The starting design is a 71-residue minibinder against the bacterial small ribosomal subunit protein bS18.

Target sequence: MRLRPGAQRKPSYLEEHRIDYIDYKDVKLLQRFLTPQGKILPRRLTRLTNIQQRQLTRAVKKARHLAMIPYHTDAEAY

Starting binder sequence: SIVAVVLANKPVYRERGPEVLEYSEANRDDFLRLVREEAEEDGLDPDESIAIHTRRFTAHRSAIREILAEQ

The predicted pose of the binder on its target:
Amino acid sequence: MRLRPGAQRKPSYLEEHRIDYIDYKDVKLLQRFLTPQGKILPRRLTRLTNIQQRQLTRAVKKARHLAMIPYHTDAEAY
Amino acid sequence: SIVAVVLANKPVYRERGPEVLEYSEANRDDFLRLVREEAEEDGLDPDESIAIHTRRFTAHRSAIREILAEQ
Repeated sequence: MRLRPGAQRKPSYLEEHRIDYIDYKDVKLLQRFLTPQGKILPRRLTRLTNIQQRQLTRAVKKARHLAMIPYHTDAEAY
Repeated sequence: SIVAVVLANKPVYRERGPEVLEYSEANRDDFLRLVREEAEEDGLDPDESIAIHTRRFTAHRSAIREILAEQ
């Protein structure tokens, strides 16, 4: 018995678009995994692997420091 | 490459380029500290990682300056 190719119920955005890695320079890609407030979506919502989720977190942190992503911090709110 | 990303987003950098240049310069050390910490966590040579990302940081800023100068 073999697993059906469609047994996965919902592929991640990376699988749908055949994206191999998460690059902090690719702002458009990163923004798909952020809330409107700029927070990183939890892994259950991203459907990324543990390794991919860590790559996302690192990429977002670097992009924030370079002002490539609009940064909404609690410091600016309070 | 990082230059290609900047060129794909020219309208954003035309409008916010000066802000990005100012913010990125002010946060350069924090960015490189993250690079070093990640390299150490991954068992990579942190000095090599810093050198690579310093060049990328510089290239990013240079591409933005070129867009601003073309106006």

The binder sits on the target with two helices. The first runs along target Lys61, Lys62, His65, Leu66 and Ala67, and its acidic residues pair with target Arg58 and Lys62. The second meets target Tyr24, Lys25, Leu66 and Met68. All structures and outcomes here are computed, and none has been confirmed by experiment.

## Variant 1: p.Glu38Gln

Binder Glu38, in the first helix, lies against target Arg58 and forms a salt bridge with Lys62. Changing it to glutamine is predicted to weaken binding. The model cannot place this variant reliably. Glutamine keeps the shape but drops the charge, which probably matters beside two basic residues.

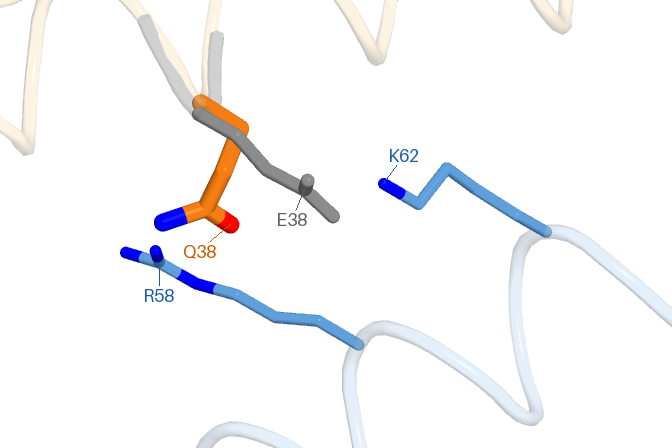
The change p.Glu38Gln is overlaid on the earlier pose near target Arg58 and Lys62, with the old side chain gray, the new one orange and target residues blue. Only one of the repeated predictions is pictured each time, with dashes for its possible hydrogen bonds; the text goes by what most predictions agree on, which may be fewer bonds.

## Variant 2: p.Ser24Val

Binder Ser24, also in the first helix, touches target Leu66. With valine here, the design is more likely to bind, by the model. Val24 keeps that contact, and a nonpolar side chain plausibly suits leucine better than a hydroxyl does. Elsewhere, binder Val5 reaches target Met68, Tyr23 hydrogen-bonds to the backbone of target Arg64, and Asn27 hydrogen-bonds to target His65. This becomes the running best.

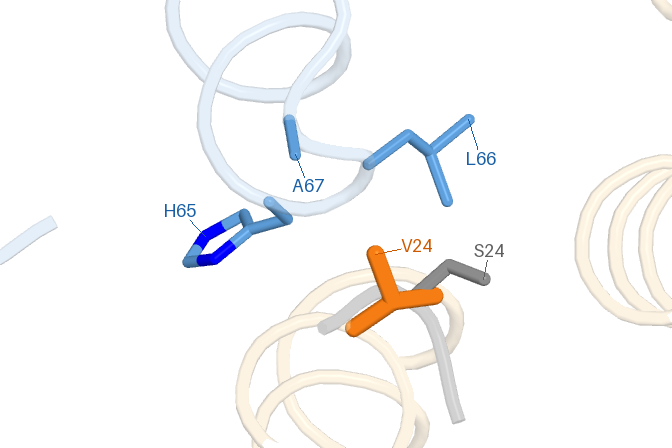
The change p.Ser24Val is shown with target His65, Leu66 and Ala67.

## Variant 3: p.His60Ile

In the second helix, binder His60 contacts target Leu66 and Met68 and hydrogen-bonds to the Leu66 backbone. Isoleucine is predicted to be neutral, so the running best stands. Ile60 touches only Leu66, and binder Val5 also loses Met68. Binder Tyr13, however, picks up a hydrogen bond to the Leu66 backbone and rests against target Ala67, which may compensate.

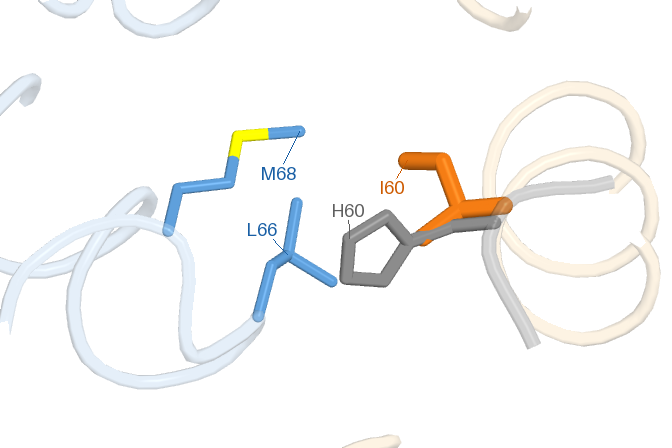
The change p.His60Ile is shown with target Leu66 and Met68.

## Variant 4: p.Glu41Gln

Binder Glu41, in the first helix, forms a salt bridge with target Arg58. Glutamine is predicted to be strongly deleterious, and the modelled arrangement becomes uncertain. Arg58 seems to need this charge even with binder Glu38 and Asp42 nearby.

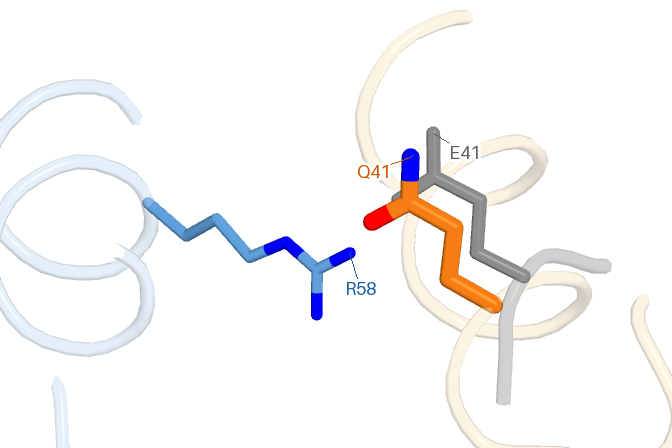
The change p.Glu41Gln is overlaid on the earlier pose beside target Arg58.

## Variant 5: p.His53Phe

Binder His53, in the second helix, rests against target Tyr24. By the model, the phenylalanine variant is far less likely to bind, and it has no dependable placement. Aromaticity alone appears insufficient: the larger ring may crowd the site, or histidine's polar nitrogens may be needed.

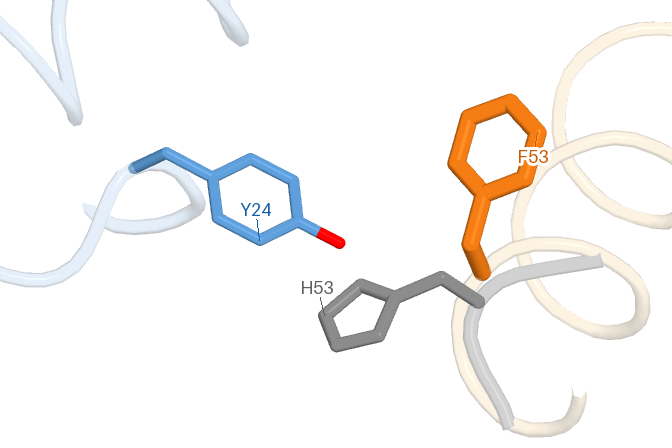
The change p.His53Phe is overlaid on the earlier pose beside target Tyr24.

## Variant 6: p.His53Ile

The same neighbor of target Tyr24, binder His53, now becomes isoleucine. This is predicted to weaken binding greatly, again leaving the complex ill defined. Both replacements are nonpolar, which suggests that the site favors a compact ring able to hydrogen-bond.

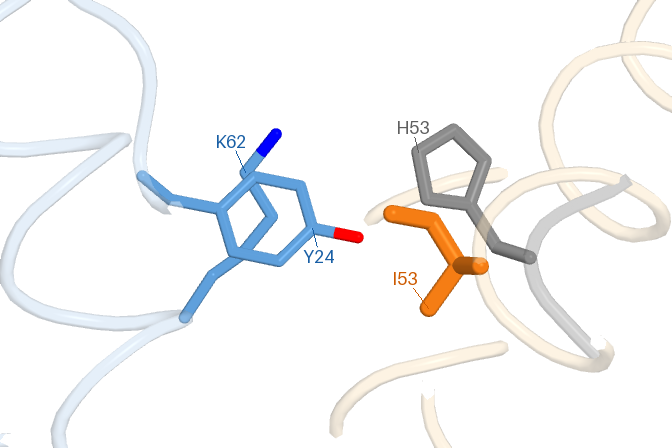
The change p.His53Ile is overlaid on the earlier pose near target Tyr24 and Lys62.

## Variant 7: p.Phe31His

From the first helix, binder Phe31 reaches target Tyr24, Lys62, His65 and Leu66. Histidine here is predicted to be highly deleterious. No trustworthy pose emerges, perhaps because a smaller, polar ring fills this central space poorly.

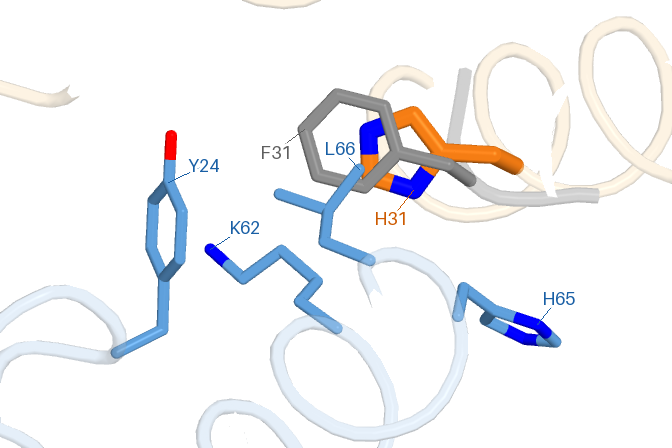
The change p.Phe31His is overlaid on the earlier pose among target Tyr24, Lys62, His65 and Leu66.

## Variant 8: p.Tyr13Trp and p.Arg16Ile

Both positions are in the binder's first helix, where Tyr13 hydrogen-bonds to the backbone of target Ala67 and Arg16 has no consistent partner on the target. Together the changes make the design much less likely to bind, by the model, and its position is uncertain. Tryptophan removes the hydroxyl and adds bulk, while isoleucine could disturb the binder itself. Their effects cannot be separated.

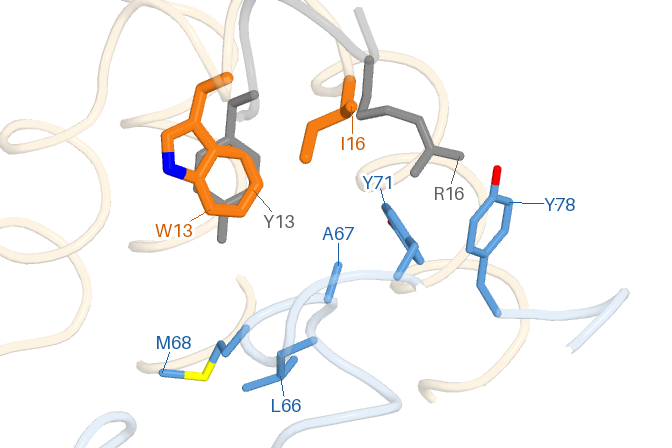
The changes p.Tyr13Trp and p.Arg16Ile are overlaid on the earlier pose near target Leu66, Ala67, Met68, Tyr71 and Tyr78.

## Variant 9: p.Phe31Ile

Isoleucine replaces binder Phe31 amid target Tyr24, Lys62, His65 and Leu66. The change is predicted to weaken binding sharply, with no reliable docking. Taken with the histidine variant, this suggests a need for a broad nonpolar ring, since neither a polar ring nor a branched hydrocarbon serves.

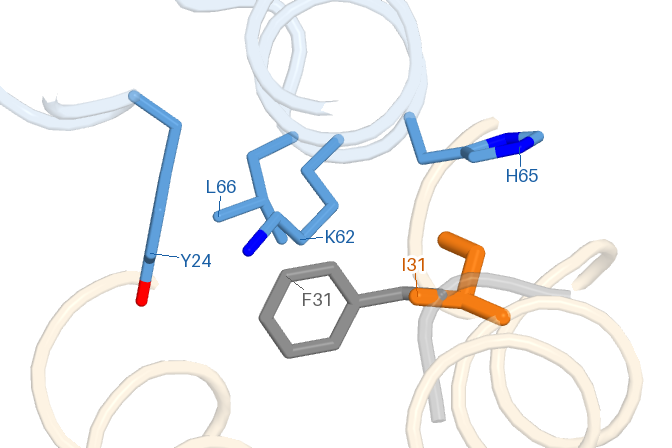
The change p.Phe31Ile is overlaid on the earlier pose among target Tyr24, Lys62, His65 and Leu66.

## Variant 10: p.Leu34Ala

Binder Leu34, one turn past Phe31, lies against target Lys61, Lys62 and His65. Alanine is predicted to be very deleterious, and the model cannot settle on a complex. Alanine suits helices, so the likely cost is lost bulk against the hydrocarbon stems of the lysines.

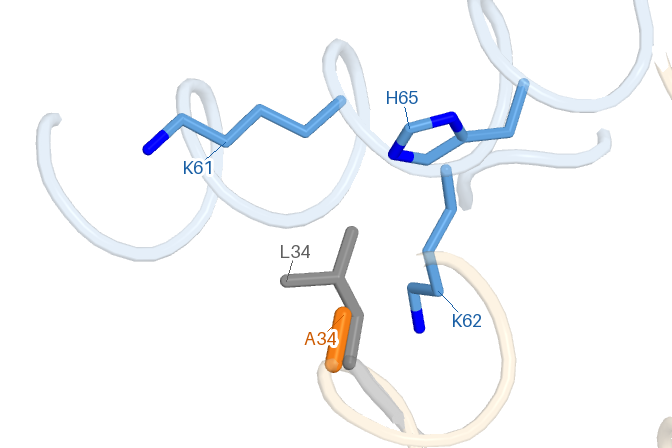
The change p.Leu34Ala is overlaid on the earlier pose near target Lys61, Lys62 and His65.

## Variant 11: p.Leu34Pro

Proline takes the place of binder Leu34 beside target Lys61, Lys62 and His65. This variant is far less likely to bind, by the model, and its placement is doubtful. Like alanine, proline lacks leucine's reach, and it may also distort the helix.

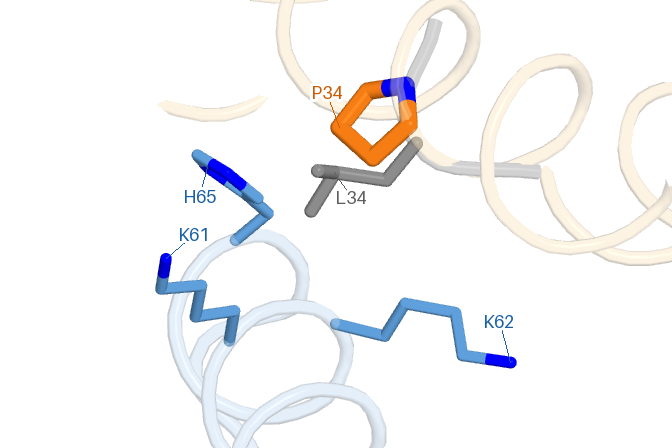
The change p.Leu34Pro is overlaid on the earlier pose near target Lys61, Lys62 and His65.

## Variant 12: p.Arg56Tyr

Binder Arg56, in the second helix, holds its positive charge close to target Lys25. Tyrosine is predicted to strengthen binding greatly. Tyr56 nestles among target Tyr24, Lys25, Leu66 and Met68. Binder His53 gains a hydrogen bond to target Tyr24, although binder Leu34 loses touch with target His65. The change probably both relieves repulsion and covers a largely nonpolar patch. It is carried forward with Val24.

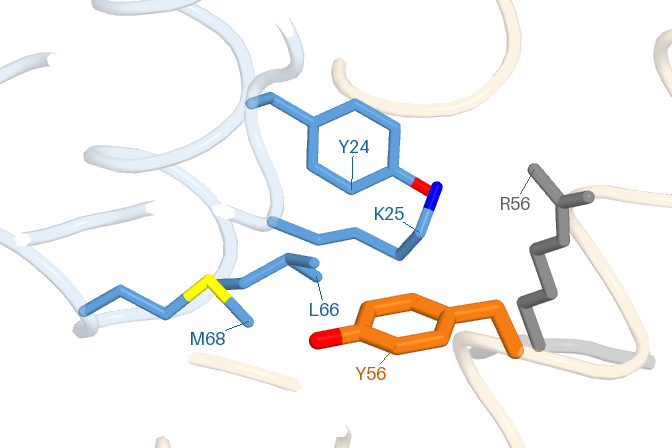
The change p.Arg56Tyr is shown with target Tyr24, Lys25, Leu66 and Met68.

## Variant 13: p.Ile2Ser and p.Asn27Lys

In the running best's first helix, Ile2 no longer makes steady contact with the target, while Asn27 touches and hydrogen-bonds to target His65. The pair of changes is predicted to be beneficial. Ser2 also stays clear of the target, and Lys27 lies against His65 without the hydrogen bond. These contacts do not explain the gain, and neither change can be credited alone. Both join the running best.

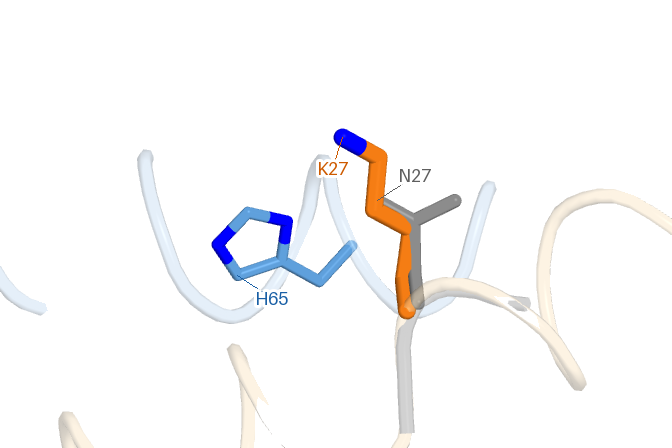
The change p.Asn27Lys is shown beside target His65.

## Variant 14: p.Asp30His

Binder Asp30, in the first helix, also touches target His65. With histidine, the design is about as likely to bind, by the model, and the change is not kept. His30 maintains the contact, so a negative charge seems dispensable here.

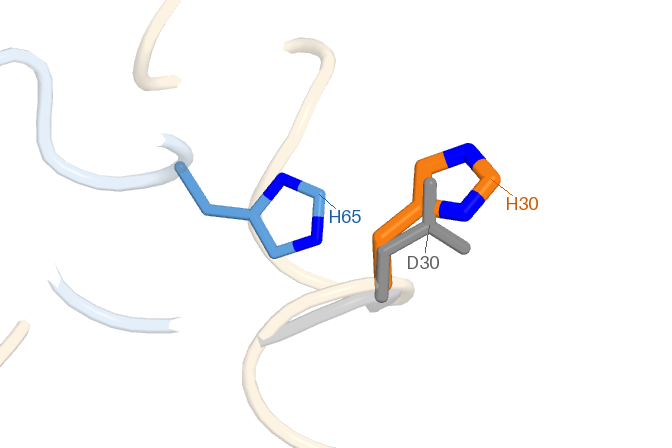
The change p.Asp30His is shown beside target His65.

## Variant 15: p.Glu38Gln

In the running best, binder Glu38 now forms salt bridges with both target Arg58 and Lys62. Glutamine is predicted to weaken binding severely, and the pose is unreliable. Seeing a loss in two backgrounds supports the inference that the charge matters.

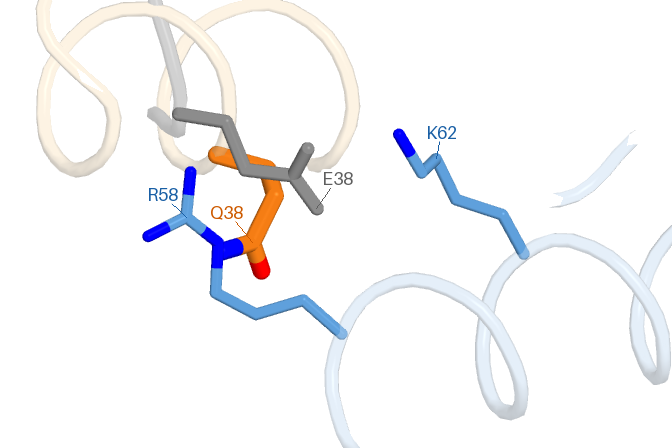
The change p.Glu38Gln is overlaid on the running best's pose near target Arg58 and Lys62.

## Variant 16: p.Leu44Val and p.His60Ile

Leu44 sits in a binder loop without a regular target contact, while His60 still touches target Leu66 and Met68 and bonds to the Leu66 backbone. The combination is predicted to be deleterious. Val44 remains off the interface, and Ile60 touches only Met68. Binder Tyr13 again bonds to the Leu66 backbone, but binder His53 loses its hydrogen bond to target Tyr24, and Tyr56 loses target Tyr24 and Leu66. Since p.His60Ile alone was neutral earlier, the cause could be Val44, a poor fit between Ile60 and the newer Tyr56, or both.

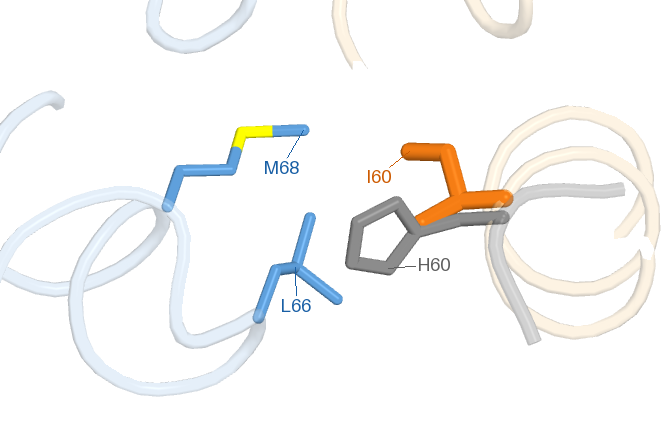
The change p.His60Ile is shown with target Leu66 and Met68.

## Variant 17: p.Phe31His

Binder Phe31, still contacting target Tyr24, Lys62, His65 and Leu66, becomes histidine in the running best. By the model, the design is much less likely to bind, and it cannot be positioned with confidence. The gains elsewhere apparently cannot make up for losing the nonpolar ring.

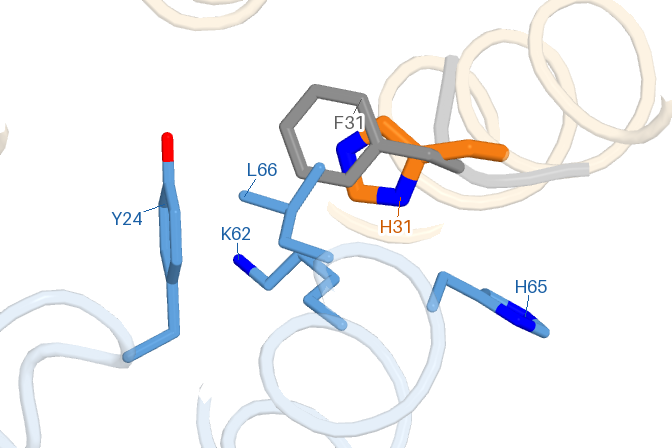
The change p.Phe31His is overlaid on the running best's pose among target Tyr24, Lys62, His65 and Leu66.

## The final design

The best design overall is variant 13, carrying p.Ile2Ser, p.Ser24Val, p.Asn27Lys and p.Arg56Tyr. It is far more likely to bind than the starting design, by the model, and its interface is predicted with confidence.

Final binder sequence: SSVAVVLANKPVYRERGPEVLEYVEAKRDDFLRLVREEAEEDGLDPDESIAIHTRYFTAHRSAIREILAEQ

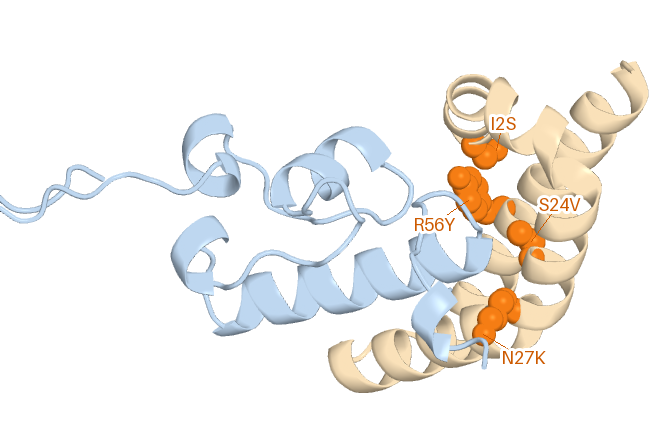
The whole final complex shows the target in pale blue, the binder in pale orange and the side chains that differ from the start as orange spheres.

## What this target wants

The predictions favor nonpolar cover around target Tyr24, Leu66 and Met68, supplied by binder Phe31, Val24 and Tyr56 alongside Phe57. They also favor leucine's bulk at binder position 34, against target Lys61 and Lys62, and histidine at 53, where it can hydrogen-bond to target Tyr24. Target Arg58 and Lys62 call for acidic partners, chiefly binder Glu38 and Glu41; Asp42 also pairs with Arg58 but is untested.

Binder positions 27 and 30, beside target His65, appear more tolerant. Tyr13 and His60 hydrogen-bond to the target backbone and are reasonable to keep, though the evidence is less clear.

The predictions argue against neutralizing either glutamate, putting histidine or isoleucine at 31, shortening Leu34, making position 53 nonpolar, or leaving a positive charge at 56 next to target Lys25.